Scientist: Which surface of the target, a bacterial YcfA family protein, does this nanobody cover? Both chains are numbered sequentially, without an antibody numbering scheme.

The target is MSKWTATKAKYVLAALLQIGWNIKRQSGSHRILSRSNWPDYVFAFHDNEEIGPRMLARIAKHTGLRPEDL

The starting nanobody is QVQLVESGGGSVQAGGSLRLSCAASGYTGGIRQIAWFRQAPGKGDERVAVIHIADGSTNYADSVKGRFTISQDNAKNTVYLQMNSLKPEDTALYYCASLTRIGKRLFELNWGQGTQVTVSS

Backbone model:
Amino acid sequence: MSKWTATKAKYVLAALLQIGWNIKRQSGSHRILSRSNWPDYVFAFHDNEEIGPRMLARIAKHTGLRPEDL
Amino acid sequence: QVQLVESGGGSVQAGGSLRLSCAASGYTGGIRQIAWFRQAPGKGDERVAVIHIADGSTNYADSVKGRFTISQDNAKNTVYLQMNSLKPEDTALYYCASLTRIGKRLFELNWGQGTQVTVSS
């Protein structure tokens, strides 16, 4: 059983901001996120888009997001 | 739900000052941070400033550092953006956003509609 549960993009974005990411710029559904000591990350999902477990795991690899952050 | 209403926009000559307000209403007890963004024609949106409500810490975009100040009045549930030494490049729709705790680990972003700032040379 996956530790990740499908989650709407708006909540994934809010969780990223809570753990220390910042929206540096945004245009349409594309947001450039920044965090000290991390490369910038492009978060390109519409707010109501459901992000499934495999994509959440990929996001986690690049951002440090954990399942308990959702 | 948190509702955010911006005010204080207008037209001003280069070198002038304006103070924007972001008034929060509804479920305001969960607000963790308030940020100001701006949208200039033909450009993507830029985060201008952020304030963390609990500890008052702030951060600014390099383009406004030294000229803009974000502050809070928690008694009024209002965050301000003081904009000094305005330049034509600061012309934009300014809007605020809140990061709000809505559950144990659940957070949401709420967005205001914005207030127009126009700086003429």

Colleague: It covers a helix and the neighbouring strand. In the binder's CDR3 loop, Leu99, Leu106, Phe107 and Leu109 lie along the target helix from Tyr11 to Gln18, while Arg105 reaches target Glu68. The binder's framework holds the strand from Asn22 to Gln26. Every structure and change in binding here is computed from a model of the interface, not measured.

Scientist: Call the best design so far the template. I'm tempted to drop the Leu106Phe candidate. Would I miss a better predicted binder?

Colleague: No, drop it; predicted binding falls sharply. Binder Leu106 rests against target Tyr11, but with phenylalanine the nanobody cannot be placed reliably. A rigid ring may fit poorly beside that tyrosine.

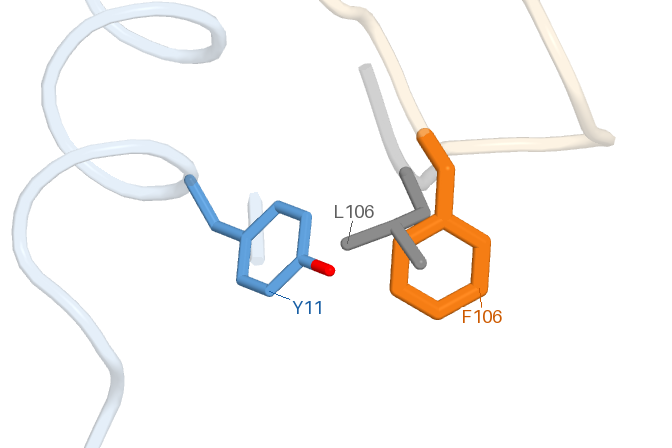
Leu106Phe beside target Tyr11, with the old side chain gray, the new one orange and the target blue. Only one of the repeated predictions is pictured each time, with dashes for its possible hydrogen bonds; a bond that most other predictions lack is treated as absent in the text.

Scientist: Is His52Phe+Leu106Ile+Leu109Met predicted to bind more strongly than the template, or more weakly?

Colleague: Much more weakly. Binder His52 has no stable contact, whereas Leu106 meets target Tyr11 and Leu109 meets target Leu13 and Leu17. The candidate has no dependable pose, and no single mutation can be blamed.

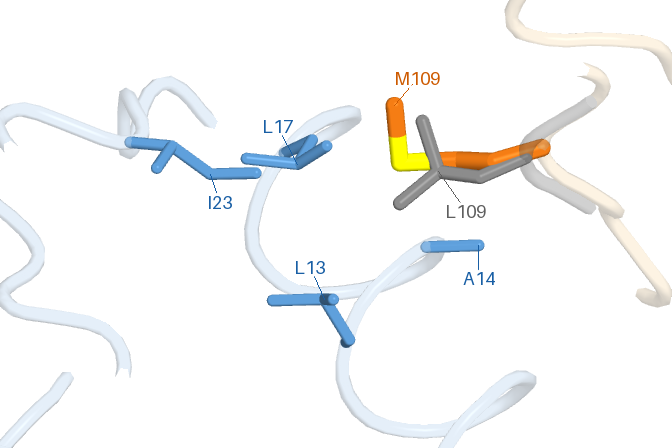
Leu109Met with target Leu13, Ala14, Leu17 and Ile23.

Scientist: Leu109Ser would impair recognition of the target. True?

Colleague: True, and severely, in the prediction. No convincing complex forms. Serine is small and polar, so it probably cannot cover the greasy patch of target Leu13 and Leu17 as leucine does.

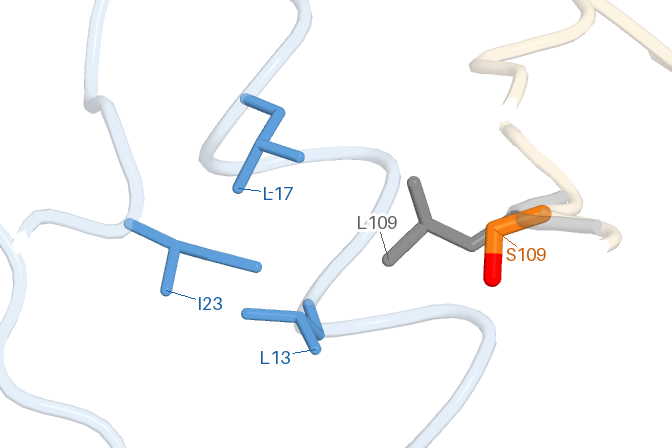
Leu109Ser laid onto the template's pose, with target Leu13, Leu17 and Ile23.

Scientist: How should Leu99Val+Ile102Phe+Glu108Ile rank against the template?

Colleague: Far below it in predicted binding. Binder Leu99 sits against target Ala14, Leu17 and Gln18, while binder Ile102 and Glu108 only graze target Tyr11 and Ala14, respectively. The candidate's placement is uncertain. Valine may be too short, though its effect isn't isolated.

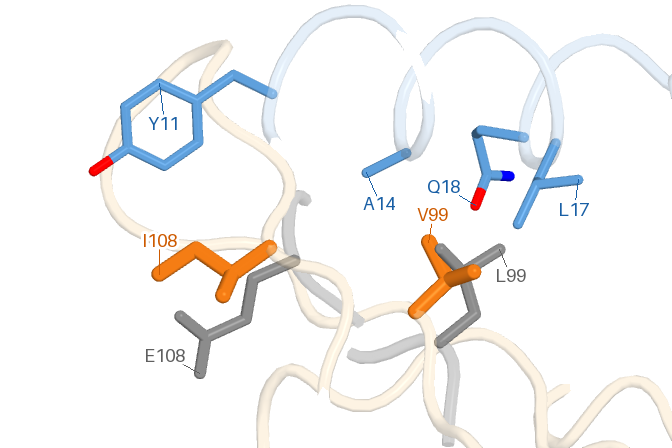
Leu99Val and Glu108Ile with target Tyr11, Ala14, Leu17 and Gln18.

Scientist: Would discarding Leu99Ala+Leu106Ile+Phe107Tyr cost me a better binder?

Colleague: No, modelled binding is far weaker, with no settled pose. Binder Leu99 and Phe107 share target Ala14 and Gln18. Shrinking one and adding a hydroxyl to the other could spoil that packing, but the mutation at 106 may matter too.

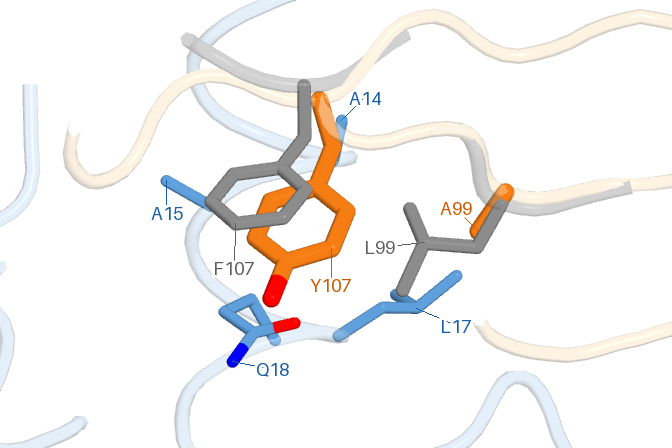
Phe107Tyr and Leu99Ala laid onto the template's pose, with target Ala14, Ala15, Leu17 and Gln18.

Scientist: Which describes Leu106Arg, a stronger binder or a weaker one?

Colleague: A stronger one, as predicted, so it becomes the template. Like leucine, arginine lies against target Tyr11, so the contacts alone don't explain the gain. Its flexible chain may bring a positive charge against the aromatic ring, an attraction neither leucine nor phenylalanine offers.

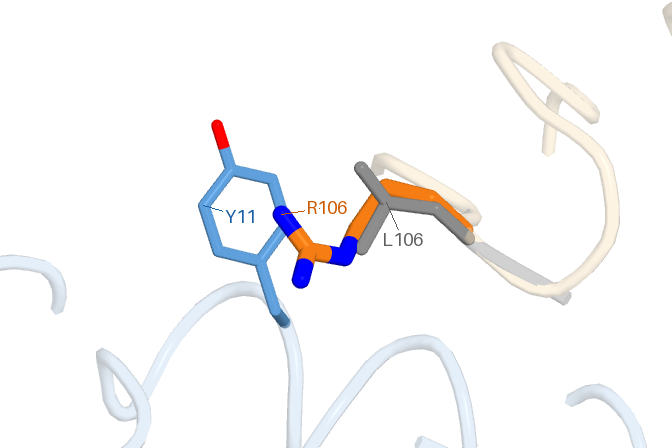
Leu106Arg beside target Tyr11.

Scientist: Suppose I say Phe107Met impairs recognition. Is that true?

Colleague: Yes, the predicted loss is large. Methionine still touches target Ala14 and Gln18, and binder Arg47 gains a hydrogen bond to target Asn22, but binder Leu99 loses contact with target Gln18. The flat ring may brace its neighbours better than a flexible chain.

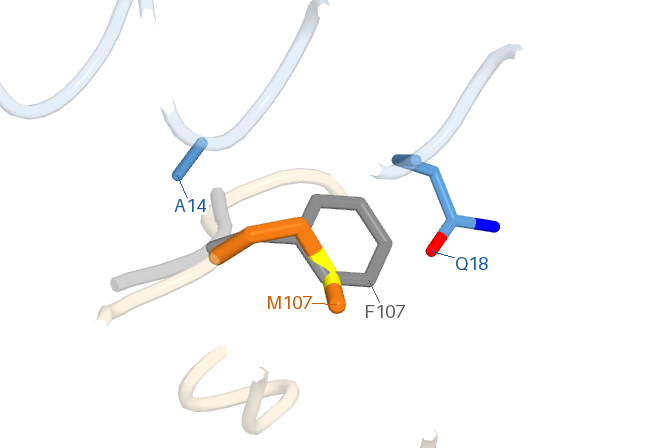
Phe107Met with target Ala14 and Gln18.

Scientist: Where does Leu99Val+Arg105Pro+Arg106Tyr rank?

Colleague: Far below the template in computed binding, without a trustworthy pose. Binder Arg105 hydrogen-bonds to the backbone of target Glu68, and proline has no donor to replace it. Two helix contacts change as well, so the causes can't be separated.

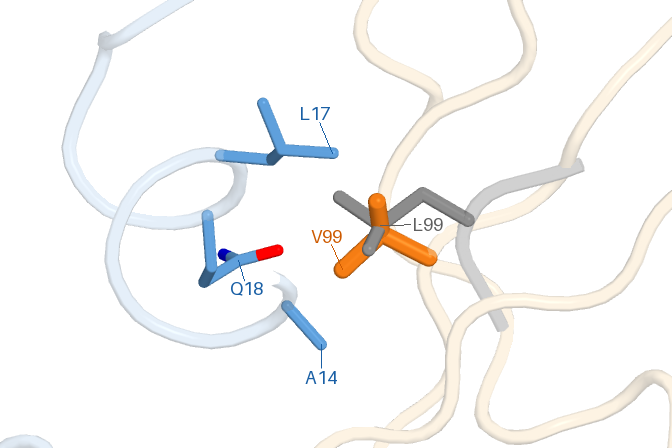
Leu99Val with target Ala14, Leu17 and Gln18.

Scientist: If I leave out His52Glu, am I missing an improvement?

Colleague: No, expected binding declines. Neither side chain at this CDR2 position steadily touches the target. Elsewhere, binder Arg32 and Arg47 gain hydrogen bonds to the target's Gln18 backbone and Asn22, respectively, while binder Leu99 loses its packing against Gln18. These mixed shifts give no clear explanation.

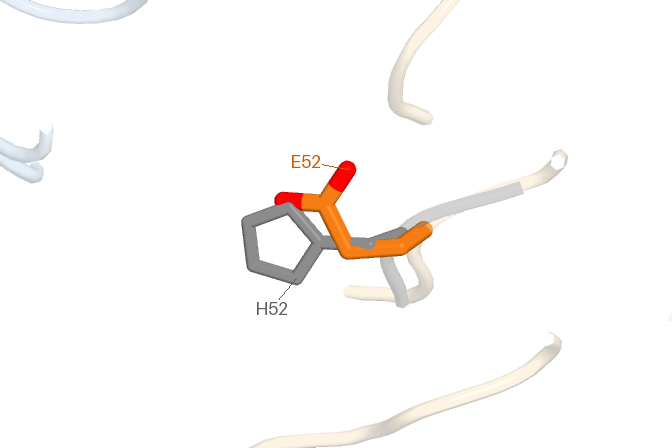
His52Glu, with no target residue close enough to draw.

Scientist: Does Leu109Tyr make a stronger or a weaker binder?

Colleague: A far weaker one in the model, with no reliable placement. The space by target Leu13 and Leu17 may not take a large ring with a polar tip. Together with serine, this suggests a need for a medium-sized hydrophobic side chain.

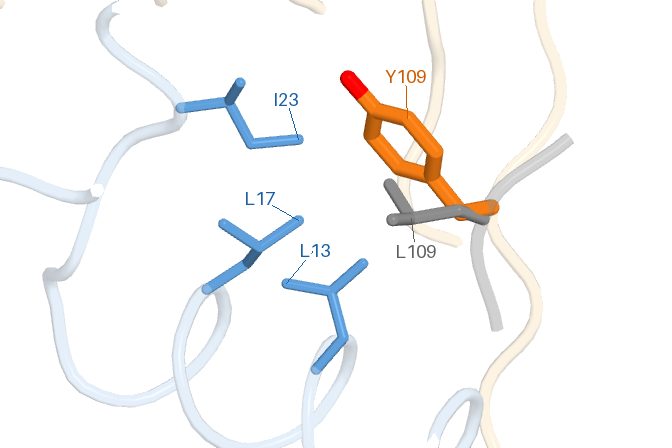
Leu109Tyr with target Leu13, Leu17 and Ile23.

Scientist: True or false: Gln33Tyr+Phe107Gly+Glu108Leu harms recognition.

Colleague: True, predicted binding weakens. Binder Tyr33 and Leu108 now pack against target Leu17 and Lys10, respectively. Binder Ile102 settles onto target Tyr11, and binder Arg105 gains a backbone hydrogen bond to target Gln18. Yet Gly107 only skims the helix, so losing the ring may outweigh those additions.

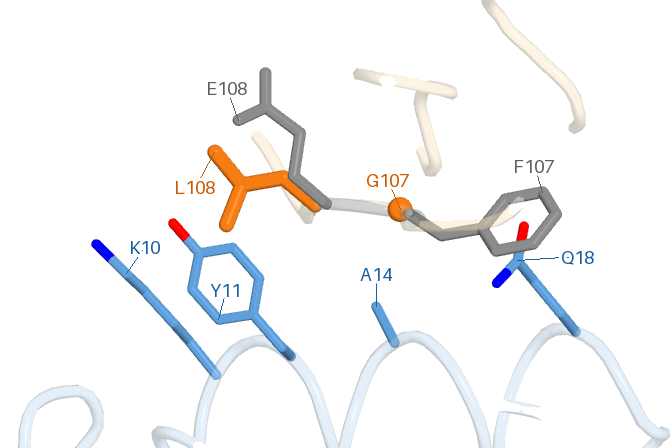
Phe107Gly and Glu108Leu with target Lys10, Tyr11, Ala14 and Gln18.

Scientist: How does Arg32Glu compare with the template?

Colleague: It ranks below it in predicted binding. Either side chain at this CDR1 position just brushes target Gln18, so contacts don't account for the decline. The charge reversal might act at longer range.

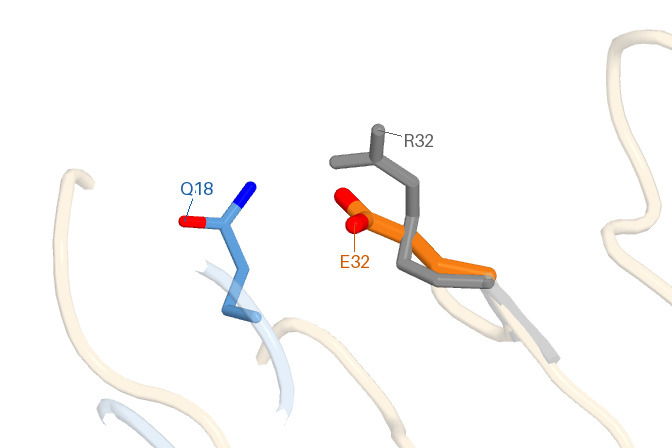
Arg32Glu beside target Gln18.

Scientist: I'm inclined to skip Gln33Leu. Would I overlook a better binder?

Colleague: No, it is predicted to bind about the same, and the template stays. Binder Gln33 has only a glancing contact with target Leu17, and leucine makes no lasting one, so there seems little to lose.

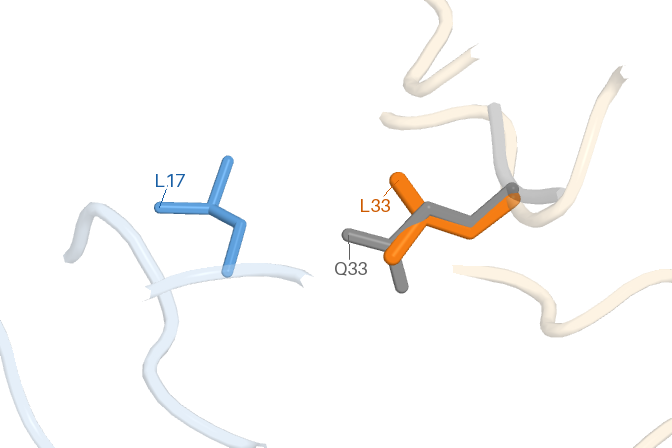
Gln33Leu beside target Leu17.

Scientist: Is Arg32Tyr+Ile102Leu+Phe107Asp stronger or weaker?

Colleague: Far weaker by prediction, and its pose is unresolved. Binder positions 32 and 102 are peripheral, whereas aspartate at 107 puts a charge where a ring covers target Ala14. That is a plausible cause, but it isn't isolated.

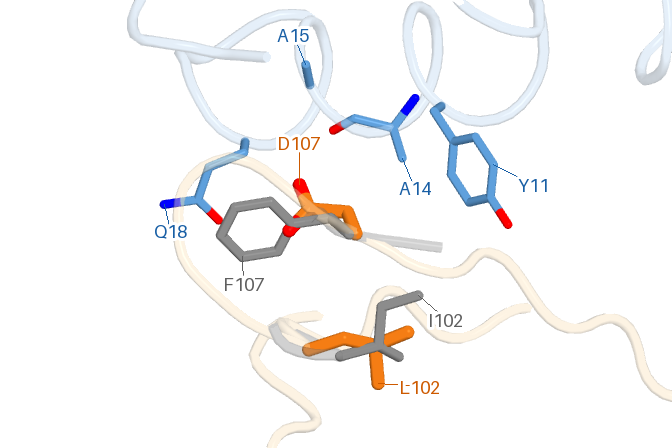
Phe107Asp and Ile102Leu laid onto the template's pose, with target Tyr11, Ala14, Ala15 and Gln18.

Scientist: Arg32Glu+Arg106Phe+Leu109Met would impair recognition. Does that hold?

Colleague: It does; computed binding drops steeply, and no clear pose emerges. Glutamate at binder position 32 and phenylalanine at 106, beside target Tyr11, are each unfavourable alone, so this says little about methionine at 109.

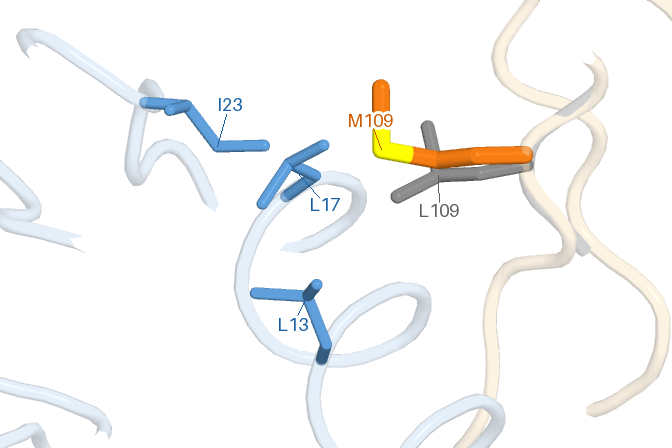
Leu109Met laid onto the template's pose, with target Leu13, Leu17 and Ile23.

Scientist: Where would you place Gly29Pro+Gln33Lys+Ile53Arg?

Colleague: Above the template in predicted binding, and all three mutations carry forward. Where glutamine hardly reaches target Leu17, binder Lys33 packs against it and hydrogen-bonds to target Asn22 and the backbones of Leu17 and Trp21. Its charged tip probably suits exposed carbonyl oxygens at the helix end, which leucine cannot bond to. Binder positions 29 and 53 make no steady contact before or after, but may still contribute.

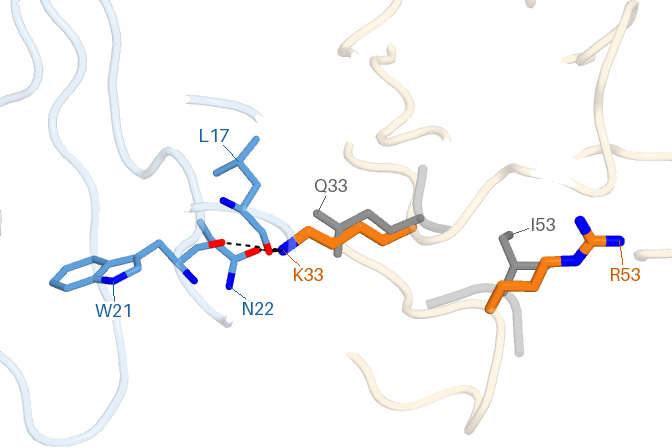
Gln33Lys and Ile53Arg with target Leu17, Trp21 and Asn22.

Scientist: Would setting aside Leu99Ile+Glu108Arg+Leu109Ile lose me a better binder?

Colleague: No, expected binding is much poorer, with no credible pose. Binder Leu99 and Leu109 both touch target Leu17. Isoleucine is similarly greasy but branches nearer the backbone, so shape may matter, although the charge reversal at 108 could also be responsible.

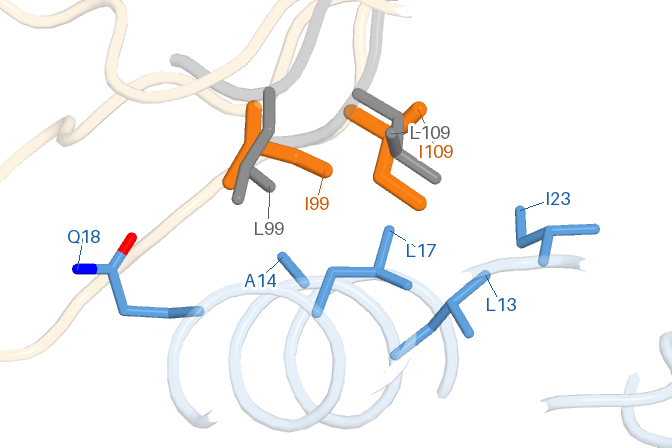
Leu109Ile and Leu99Ile with target Leu13, Ala14, Leu17, Gln18 and Ile23.

Scientist: Does Ile34Val+His52Glu+Thr100Val strengthen binding or weaken it?

Colleague: It is predicted to strengthen it, making this the template. None of these binder positions has a steady target contact before or after, so any explanation, such as better loop support, is a guess. His52Glu alone is unfavourable on an earlier template, so either context matters or its companions outweigh it.

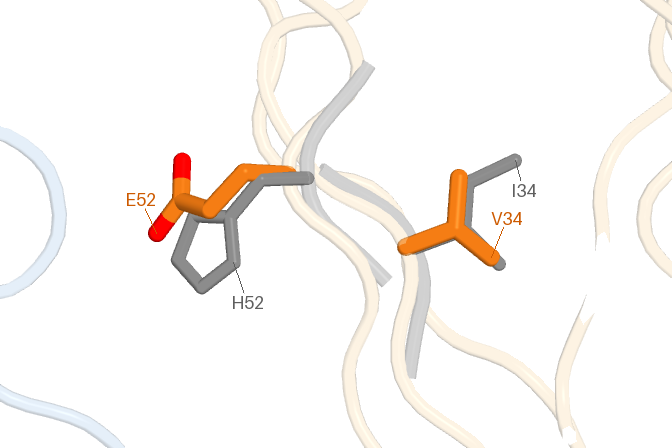
Ile34Val and His52Glu, with no target residue close enough to draw.

Scientist: Which design comes out best overall?

Colleague: That one, carrying Gly29Pro+Gln33Lys+Ile34Val+His52Glu+Ile53Arg+Thr100Val+Leu106Arg. Its predicted binding is far better than the starting nanobody's, and its interface is modelled with confidence.

Its sequence is QVQLVESGGGSVQAGGSLRLSCAASGYTPGIRKVAWFRQAPGKGDERVAVIERADGSTNYADSVKGRFTISQDNAKNTVYLQMNSLKPEDTALYYCASLVRIGKRRFELNWGQGTQVTVSS

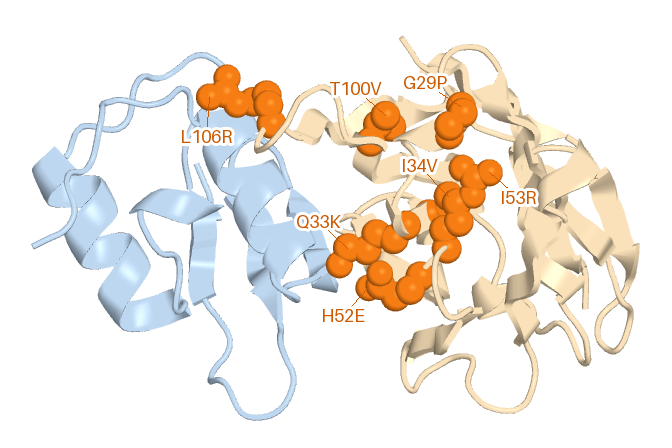
The whole final complex, with the target pale blue, the binder pale orange and side chains that differ from the start as orange spheres.

Scientist: So what does this target want from a binder?

Colleague: The predictions favor close hydrophobic packing over target Ala14, Leu17 and Gln18, supplied by binder Leu99, Phe107 and Leu109. Around that core they favor long, positive side chains: Arg106 against target Tyr11, Arg105 retained at target Glu68 and Leu70, and probably Lys33 at the helix end.

The binder's framework contacts, never mutated here, hold the strand. Asp45 and Arg47 pair backbone to backbone with target Gln26 and Lys24, Phe37 and Trp111 cover target Ile23, and Tyr95 hydrogen-bonds to target Gln26.

In the binder, the predictions argue against serine or tyrosine at 109, phenylalanine at 106, glutamate at 32 and giving up the ring at 107. Keeping Leu99 also looks prudent, though it changes only alongside other mutations.